Designing a Small Protein Binder for FKBP5

A tyrosine on a short helix, able to offer both an aromatic face and a hydrogen bond, marks one end of the site studied here. Beside it lie a beta strand and a second, lysine-bearing helix. The site belongs to the FKBP-type domain of the peptidyl-prolyl cis-trans isomerase FKBP5 from Saimiri boliviensis boliviensis. All structures and binding effects described below were predicted by computation, and none was measured.

Target sequence: GARVQIHLEGRCGGRVFDCRDVAFTVGEGEDHDIPIGIDKALEKMQREEQCILHLGPRYGFGEAGKPKFGIEPNAELIYEVTLKSFE

Starting binder, 68 residues: MLIKIAENGFHKIYLDKDGLFMVQRRPEEKIKSDTIPILVNYEGEKEYYKVSKKDLDKVIEEIKRKYQ

Co-folded model of the target and the binder:
């Protein structure tokens, strides 16, 4: 995977649980508390594109949830992602 | 697998039936036409949406609900 710089904002039930700039290698989002759905979306994005993602649990944090973010099991998530650059 | 189900000059819509719906656009560009054609092409079915600029978000939500 390509190394990217993105801005993300994650919502669950209207609550923003994550909002940050992050650099990572596409496919390794889990190491950065980024759900797999974002890795998949980035494969379709070009530089400076923004997307809105509606993630079911299979593309989110799954049956485990994410206690760090207060995300319950099987939660649906909404993300806004901006692809700032490829490195 | 993400499948592109619609696009126009500034928007692309992707769906994965296992629970991912993605709307992609270029943030620095604005829609210049008074109406915007959106052709959805999914699983051999074609749906055509012609919408006013101000109703675009409503039509995108309708597409999302229809195709999940």
């Amino acid at each position: 995977g390509a190394r990217v710089q993105i801005h993300l904002e994650g919502r669950c039930g209207g609550r923003v649980f994550d909002c940050r700039d992050v650099a990572f290698t596409v496919g390794e989002g889990e190491d950065h508390d980024i759900p797999i759905g974002i890795d998949k979306a980035l494969e379709k994005m070009q530089r400076e594109e923004q997307c809105i993602l509606h993630l079911g649990p299979r593309y989110g944090f799954g049956e485990a949830g994410k206690p760090k973010f207060g995300i319950e099991p099987n939660a649906e998530l909404i993300y806004e992602v901006t692809l700032k650059s490829f490195e | 697998m993400l499948i592109k189900i619609a696009e126009n000059g500034f928007h692309k819509i992707y769906l994965d039936k296992d629970g991912l719906f993605m709307v992609q656009r270029r943030p620095e560009e604005k829609i210049k036409s008074d109406t915007i054609p959106i052709l959805v092409n999914y699983e051999g079915e074609k749906e055509y949406y012609k919408v006013s600029k101000k109703d675009l978000d409503k039509v995108i939500e309708e597409i999302k609900r229809k195709y999940q």

In the starting model, the binder's second strand, residues 19 to 24, ran alongside the target's strand, making backbone hydrogen bonds with target I52, H54 and the adjoining G56. Each mutant was built on and compared with the best design so far, called the template.

Mutant 1. D18E and L20F were made together. Binder D18, in a loop, had formed a salt bridge with target R58, while L20, on the second strand, had rested against target G37, L55 and Y59. After these mutations the binder was predicted to bind slightly tighter, and it became the template. E18 kept the salt bridge and also packed against R58, F20 reached target A41 and L53 as well, and binder L2 met target Y59. The larger ring probably filled the space between helix and strand more fully, although either mutation could have supplied the gain.

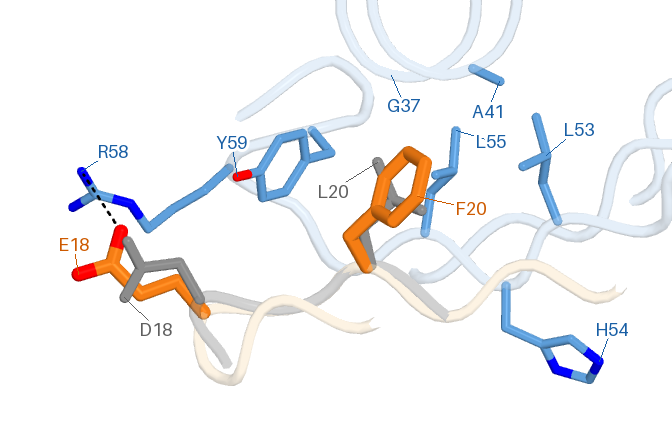
D18E and L20F are shown with old side chains in gray, new ones in orange, and target residues, including A41, L53, R58 and Y59, in blue. In every panel, a dashed line is a polar contact in that particular model; the text follows the consensus of the predictions, so the two can differ.

Mutant 2. A6G altered a loop residue with no lasting target contact, and V23I a strand residue whose backbone bonded to target I52. Against the target, this mutant was predicted to perform better than the template, and replaced it. Neither position gained a contact. Elsewhere, binder M22 reached target K44 and binder K64 hydrogen-bonded to target H54, while binder L2 and Q24 lost some packing. A small adjustment in fit may have helped, but neither mutation could be credited alone.

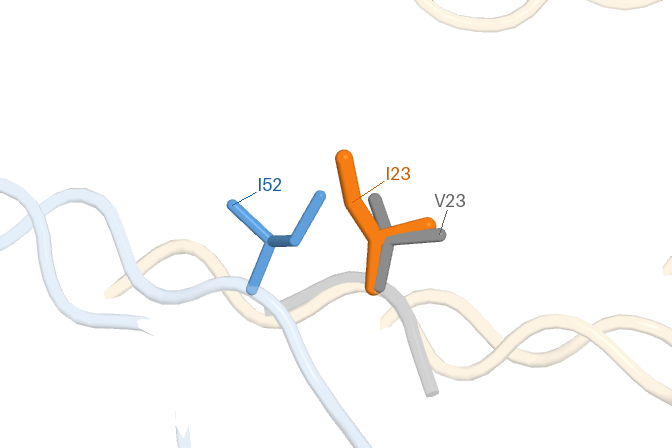
V23I is shown beside target I52.

Mutant 3. G19D was combined with F21W on the second strand. Binder G19 had shared a backbone hydrogen bond with target G56, and F21 had both packed against target H54 and bonded to its backbone. Relative to the template, the pair seemed to strongly disfavor complex formation in the model, and was dropped. No reliable binding arrangement emerged. Either larger side chain might have disturbed the pairing of the strands.

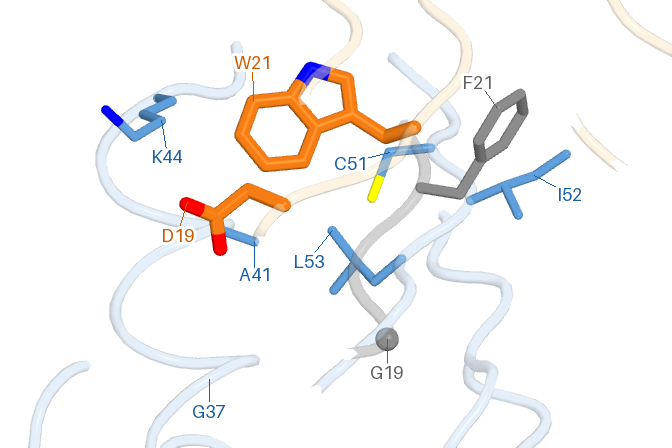
G19D and F21W are shown with the old binder laid onto the new pose, near target A41, K44, I52 and L53.

Mutant 4. F20V and M22W changed neighbors on one face of the same strand. Binder F20 had touched target G37, K40, A41, L53, L55 and Y59, and M22 had touched target A41, K44, M45, C51 and L53. According to the structural model, the mutations greatly decreased binding, so the template stood. The binder could not be placed with confidence. Valine may have left a cavity, tryptophan may have been too bulky, or both.

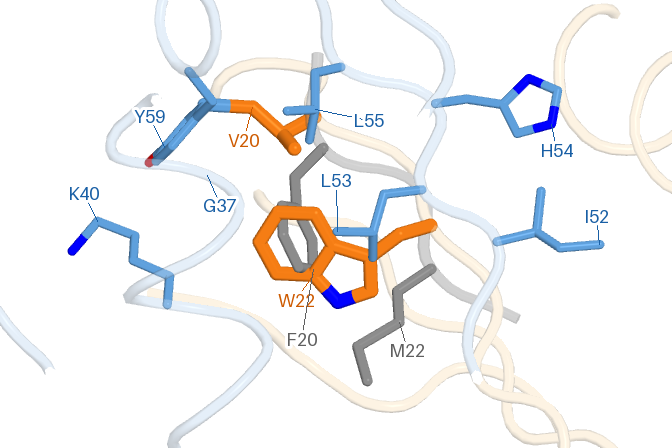
F20V and M22W are shown with target G37, K40, L53, L55 and Y59.

Mutant 5. G19T replaced the binder glycine whose backbone bonded to target G56. After this mutation the binder was expected to bind far more loosely, and the change was discarded. The modelled complex was too uncertain to assign contacts. Threonine's branched side chain probably needed room, or a backbone shape, that this position did not allow.

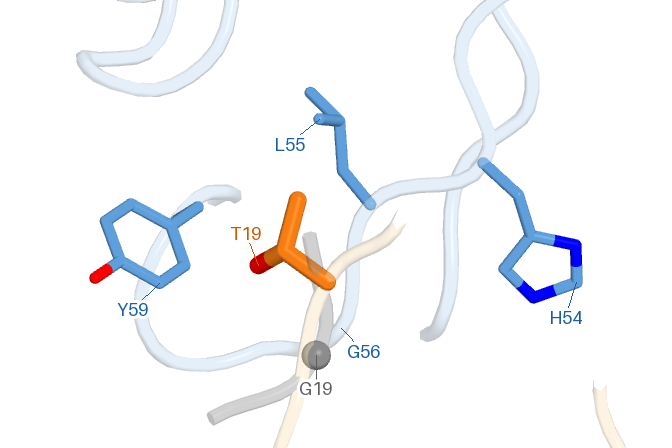
G19T is shown near target H54, L55, G56 and Y59.

Mutant 6. I23G removed the side chain from the binder residue paired with target I52. The mutant performed worse than the template in the prediction and was set aside. The backbone bond survived and binder R25 gained a hydrogen bond to target Q50, but binder E18 stopped packing against target R58. Isoleucine and valine both favor extended strands, so flexible glycine likely left this strand less well organized for pairing.

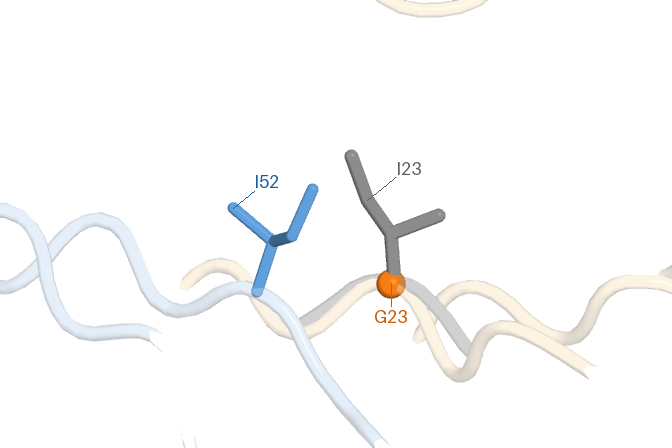
I23G is shown opposite target I52.

Mutant 7. D16F changed a residue on the binder's first strand that had leaned on target Y59 and hydrogen-bonded to it. Relative to the template, the mutation was predicted to strongly disfavor complex formation, and D16 was retained. No dependable docking position was found. Phenylalanine cannot supply aspartate's hydrogen bond, and its bulk may also have crowded the tyrosine.

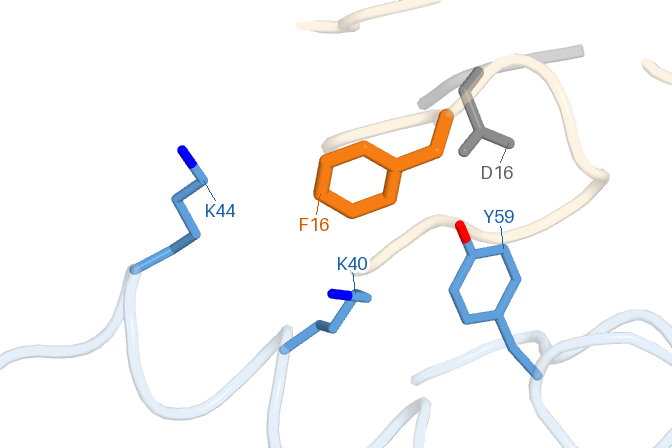
D16F is shown with target K40, K44 and Y59.

Mutant 8. G19A added a methyl group where the binder's backbone met target G56. According to the structural model, this sharply decreased binding, and the template was unchanged. The binder's placement was unresolved. Since alanine, threonine and the aspartate-containing pair all fared badly, the position probably required glycine itself, for its small size or its unusual range of backbone angles.

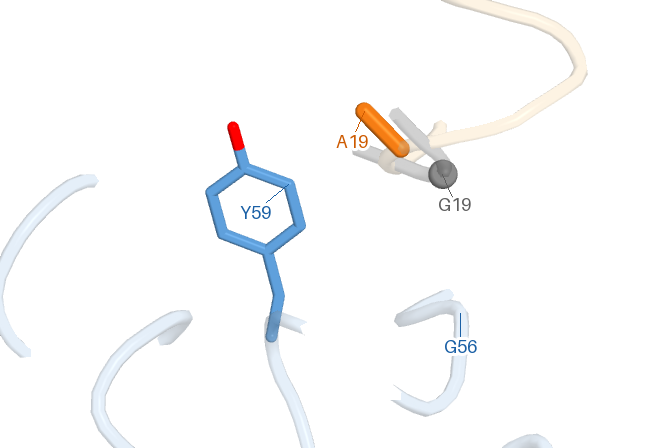
G19A is shown beside target G56 and Y59.

Mutant 9. F20I put an aliphatic side chain in place of the binder ring lying among target G37, K40, A41, L53, L55 and Y59. After F20I the binder was predicted to bind much more loosely, so F20 stayed. No trustworthy contacts could be read. Leucine, an isomer of isoleucine, had been accommodated in the starting design, which suggested that shape mattered: branching next to the backbone may have fitted poorly here.

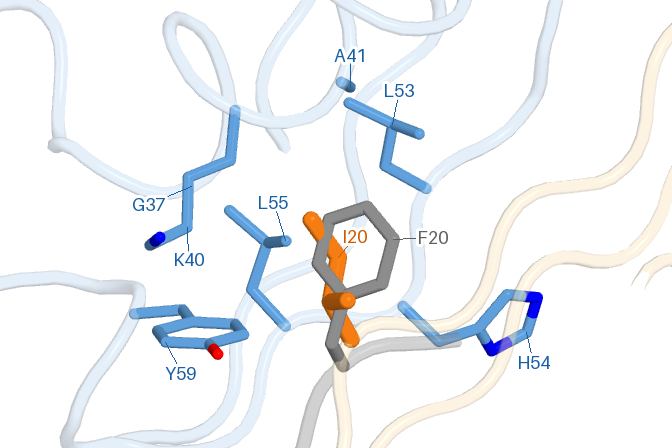
F20I is shown among target G37, A41, L53, L55 and Y59.

Mutant 10. E61K reversed a charge on the binder's helix, at a position with no steady contact with the target. The mutant was computed to perform slightly better than the template and was carried forward. K61 made no steady contact either, and binder K64 lost its hydrogen bond to target H54. The contacts did not explain the gain, which might have reflected charge interactions within the binder or at longer range.

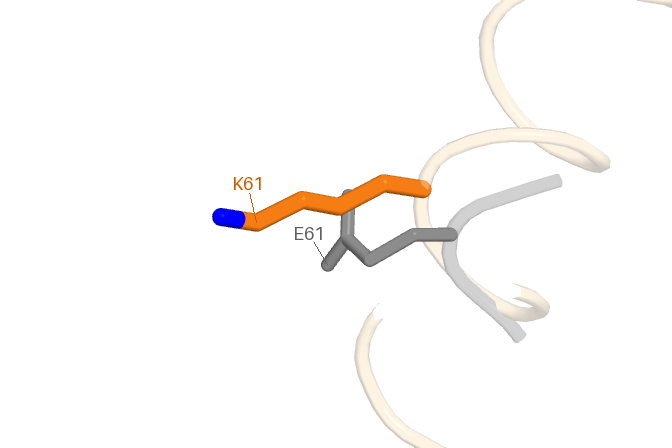
E61K is shown with no target residue close enough to draw.

Mutant 11. E18D was paired with F20Y. Binder E18 had touched target R58 and Y59, forming a salt bridge with the former, and F20 had occupied the hollow around target A41 and L53. Relative to the template, the pair seemed to disfavor the modelled complex and was not kept. D18 held the salt bridge, but the binder shifted. Y20 lay against target H54, L55 and G56 and hydrogen-bonded to target E76 and the G56 backbone, while binder G19 and F21 lost their backbone bonds to the target. Because D18 had been compatible with the original pairing, the likelier cause was the new hydroxyl, poorly suited to a largely nonpolar hollow.

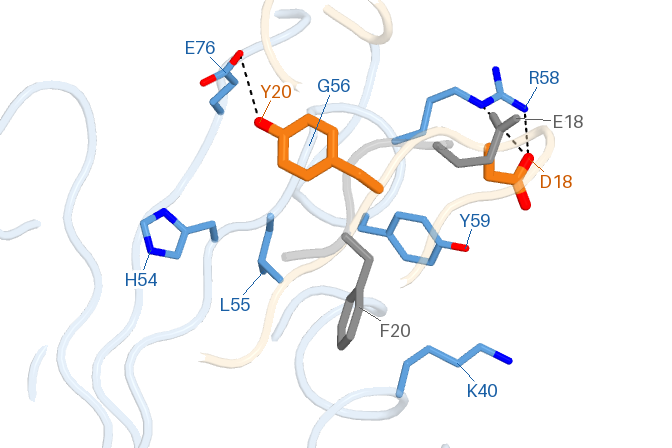
E18D and F20Y are shown with target H54, G56, R58, Y59 and E76.

Mutant 12. F20T introduced a small polar residue where the binder's ring had contacted the target's helices and strand. According to the structural model, it greatly decreased binding and was rejected. The prediction settled on no convincing complex. Threonine branches next to the backbone, as valine and isoleucine do, and probably combined that awkward shape with too little nonpolar surface.

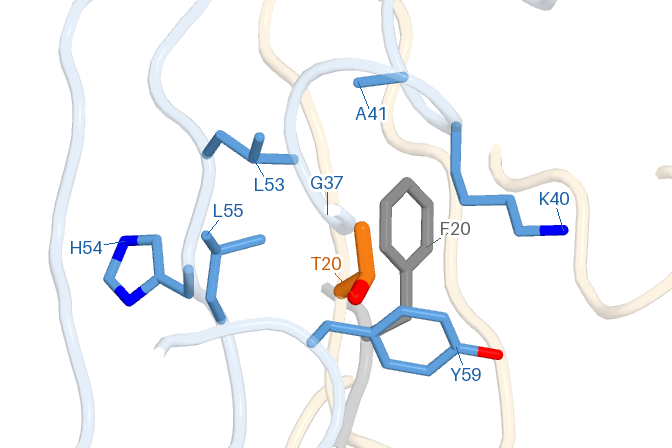
F20T is shown among target G37, K40, A41, L53 and Y59.

Mutant 13. Q24N shortened the binder side chain that hydrogen-bonded to target E49. After this mutation the binder was expected to bind about as before, and the template kept Q24. N24 preserved the bond, while binder I23 gained packing against target I52 and binder E18 lost contact with target Y59. Either amide apparently had enough reach.

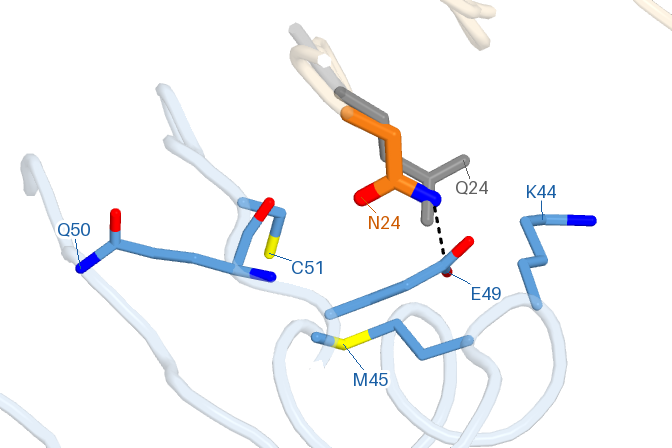
Q24N is shown near target K44, M45, E49 and Q50.

Mutant 14. Y48E changed a residue on the binder's fourth strand that had no persistent target contact. Against the target, the mutant was predicted to perform worse than the template, and Y48 was retained. The glutamate made no persistent contact either, and binder Q24 actually gained interactions with target K44 and E49. These contacts did not account for the loss. The tyrosine may have supported the binder's own fold.

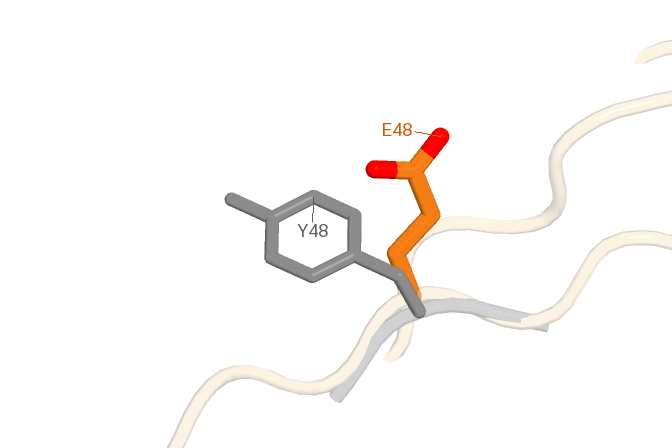
Binder Y48E is shown with no target residue in drawing range.

Mutant 15. I23V restored the original residue opposite target I52, and K64N replaced a binder helix residue that had rested on target H54. Relative to the template, the pair was predicted to slightly disfavor complex formation, and was left behind. V23 kept the backbone bond, but N64 only grazed H54. Binder Q24 gained a bond to the backbone of target K44, and binder E18 lost packing against target R58. Either shortened side chain could have caused the small decline.

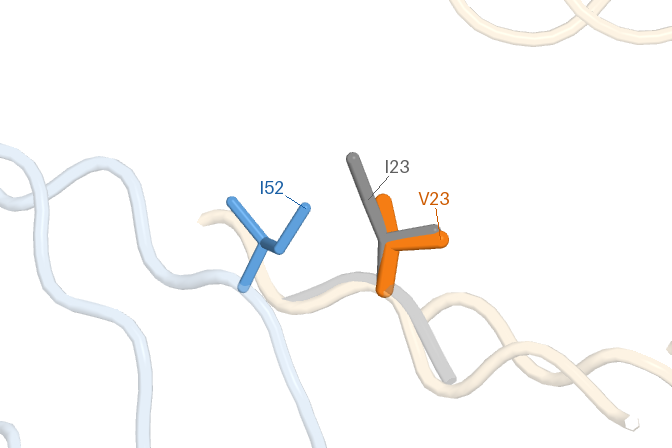
I23V is shown next to target I52.

Mutant 16. Y14W enlarged a ring on the binder's first strand that lay against target K44. According to the structural model, binding was essentially unaffected, and Y14 remained. W14 still touched K44, and binder L2 picked up contacts with target E48, E49 and Q50. Either ring presumably offered enough surface for the lysine's hydrocarbon stem.

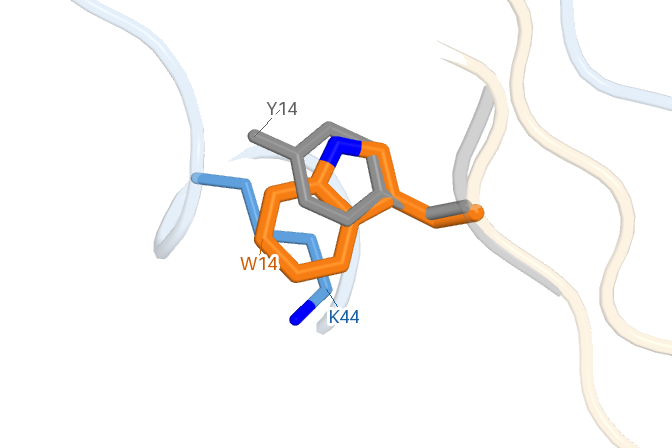
Y14W is shown against target K44.

Mutant 17. I5S put a small polar residue at a binder loop position that had touched target Q46. After I5S the binder was predicted to bind tighter, and it became the template. S5 had no stable target contact, and none was gained elsewhere, so the contacts left the improvement unexplained. Serine may have suited the loop better than a bulky hydrophobic residue did.

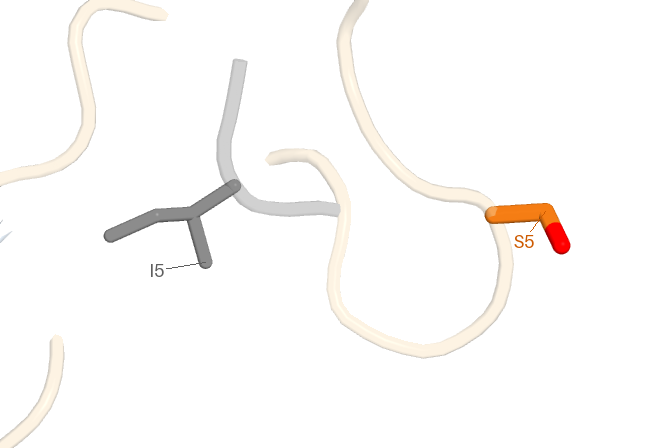
I5S is shown with the old binder laid onto the new pose and no target residue near enough to draw.

The best design carried I5S, A6G, D18E, L20F, V23I and E61K. It was predicted to bind far better than the starting binder, although its interface was modelled with only moderate confidence.

Final sequence: MLIKSGENGFHKIYLDKEGFFMIQRRPEEKIKSDTIPILVNYEGEKEYYKVSKKDLDKVIKEIKRKYQ

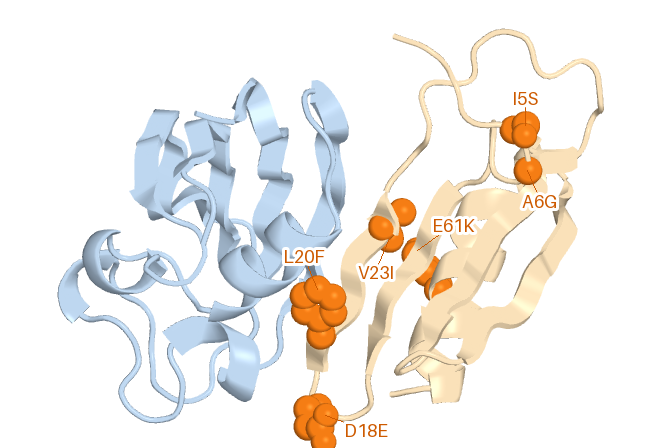
The final complex is shown with the target in pale blue, the binder in pale orange, and side chains that differ from the start as orange spheres.

The predictions favored a binder that paired a strand with target I52 through G56 and filled the neighboring hollow with nonpolar side chains. On that binder strand they favored glycine at 19, phenylalanine at 20 (with leucine tolerated), and a strand-forming residue such as isoleucine at 23. Binder F21 covered target H54, and M22 lay among target A41, M45 and L53, though neither was varied alone.

Around this core, the favored binder had aspartate at 16 for target Y59, an acidic residue at 18 beside target R58, an aromatic ring at 14 for target K44, an amide at 24 for target E49, and lysine at 64 against target H54. In the final model, E18 packed against R58 without the earlier salt bridge. Away from the interface, the predictions preferred binder S5, Y48 and, slightly, K61. They argued against adding a side chain at 19, beta-branched or hydroxyl-bearing residues at 20, phenylalanine at 16, glycine at 23 and glutamate at 48. Tryptophan at 21 or 22 remained suspect, having appeared only in unfavorable pairs.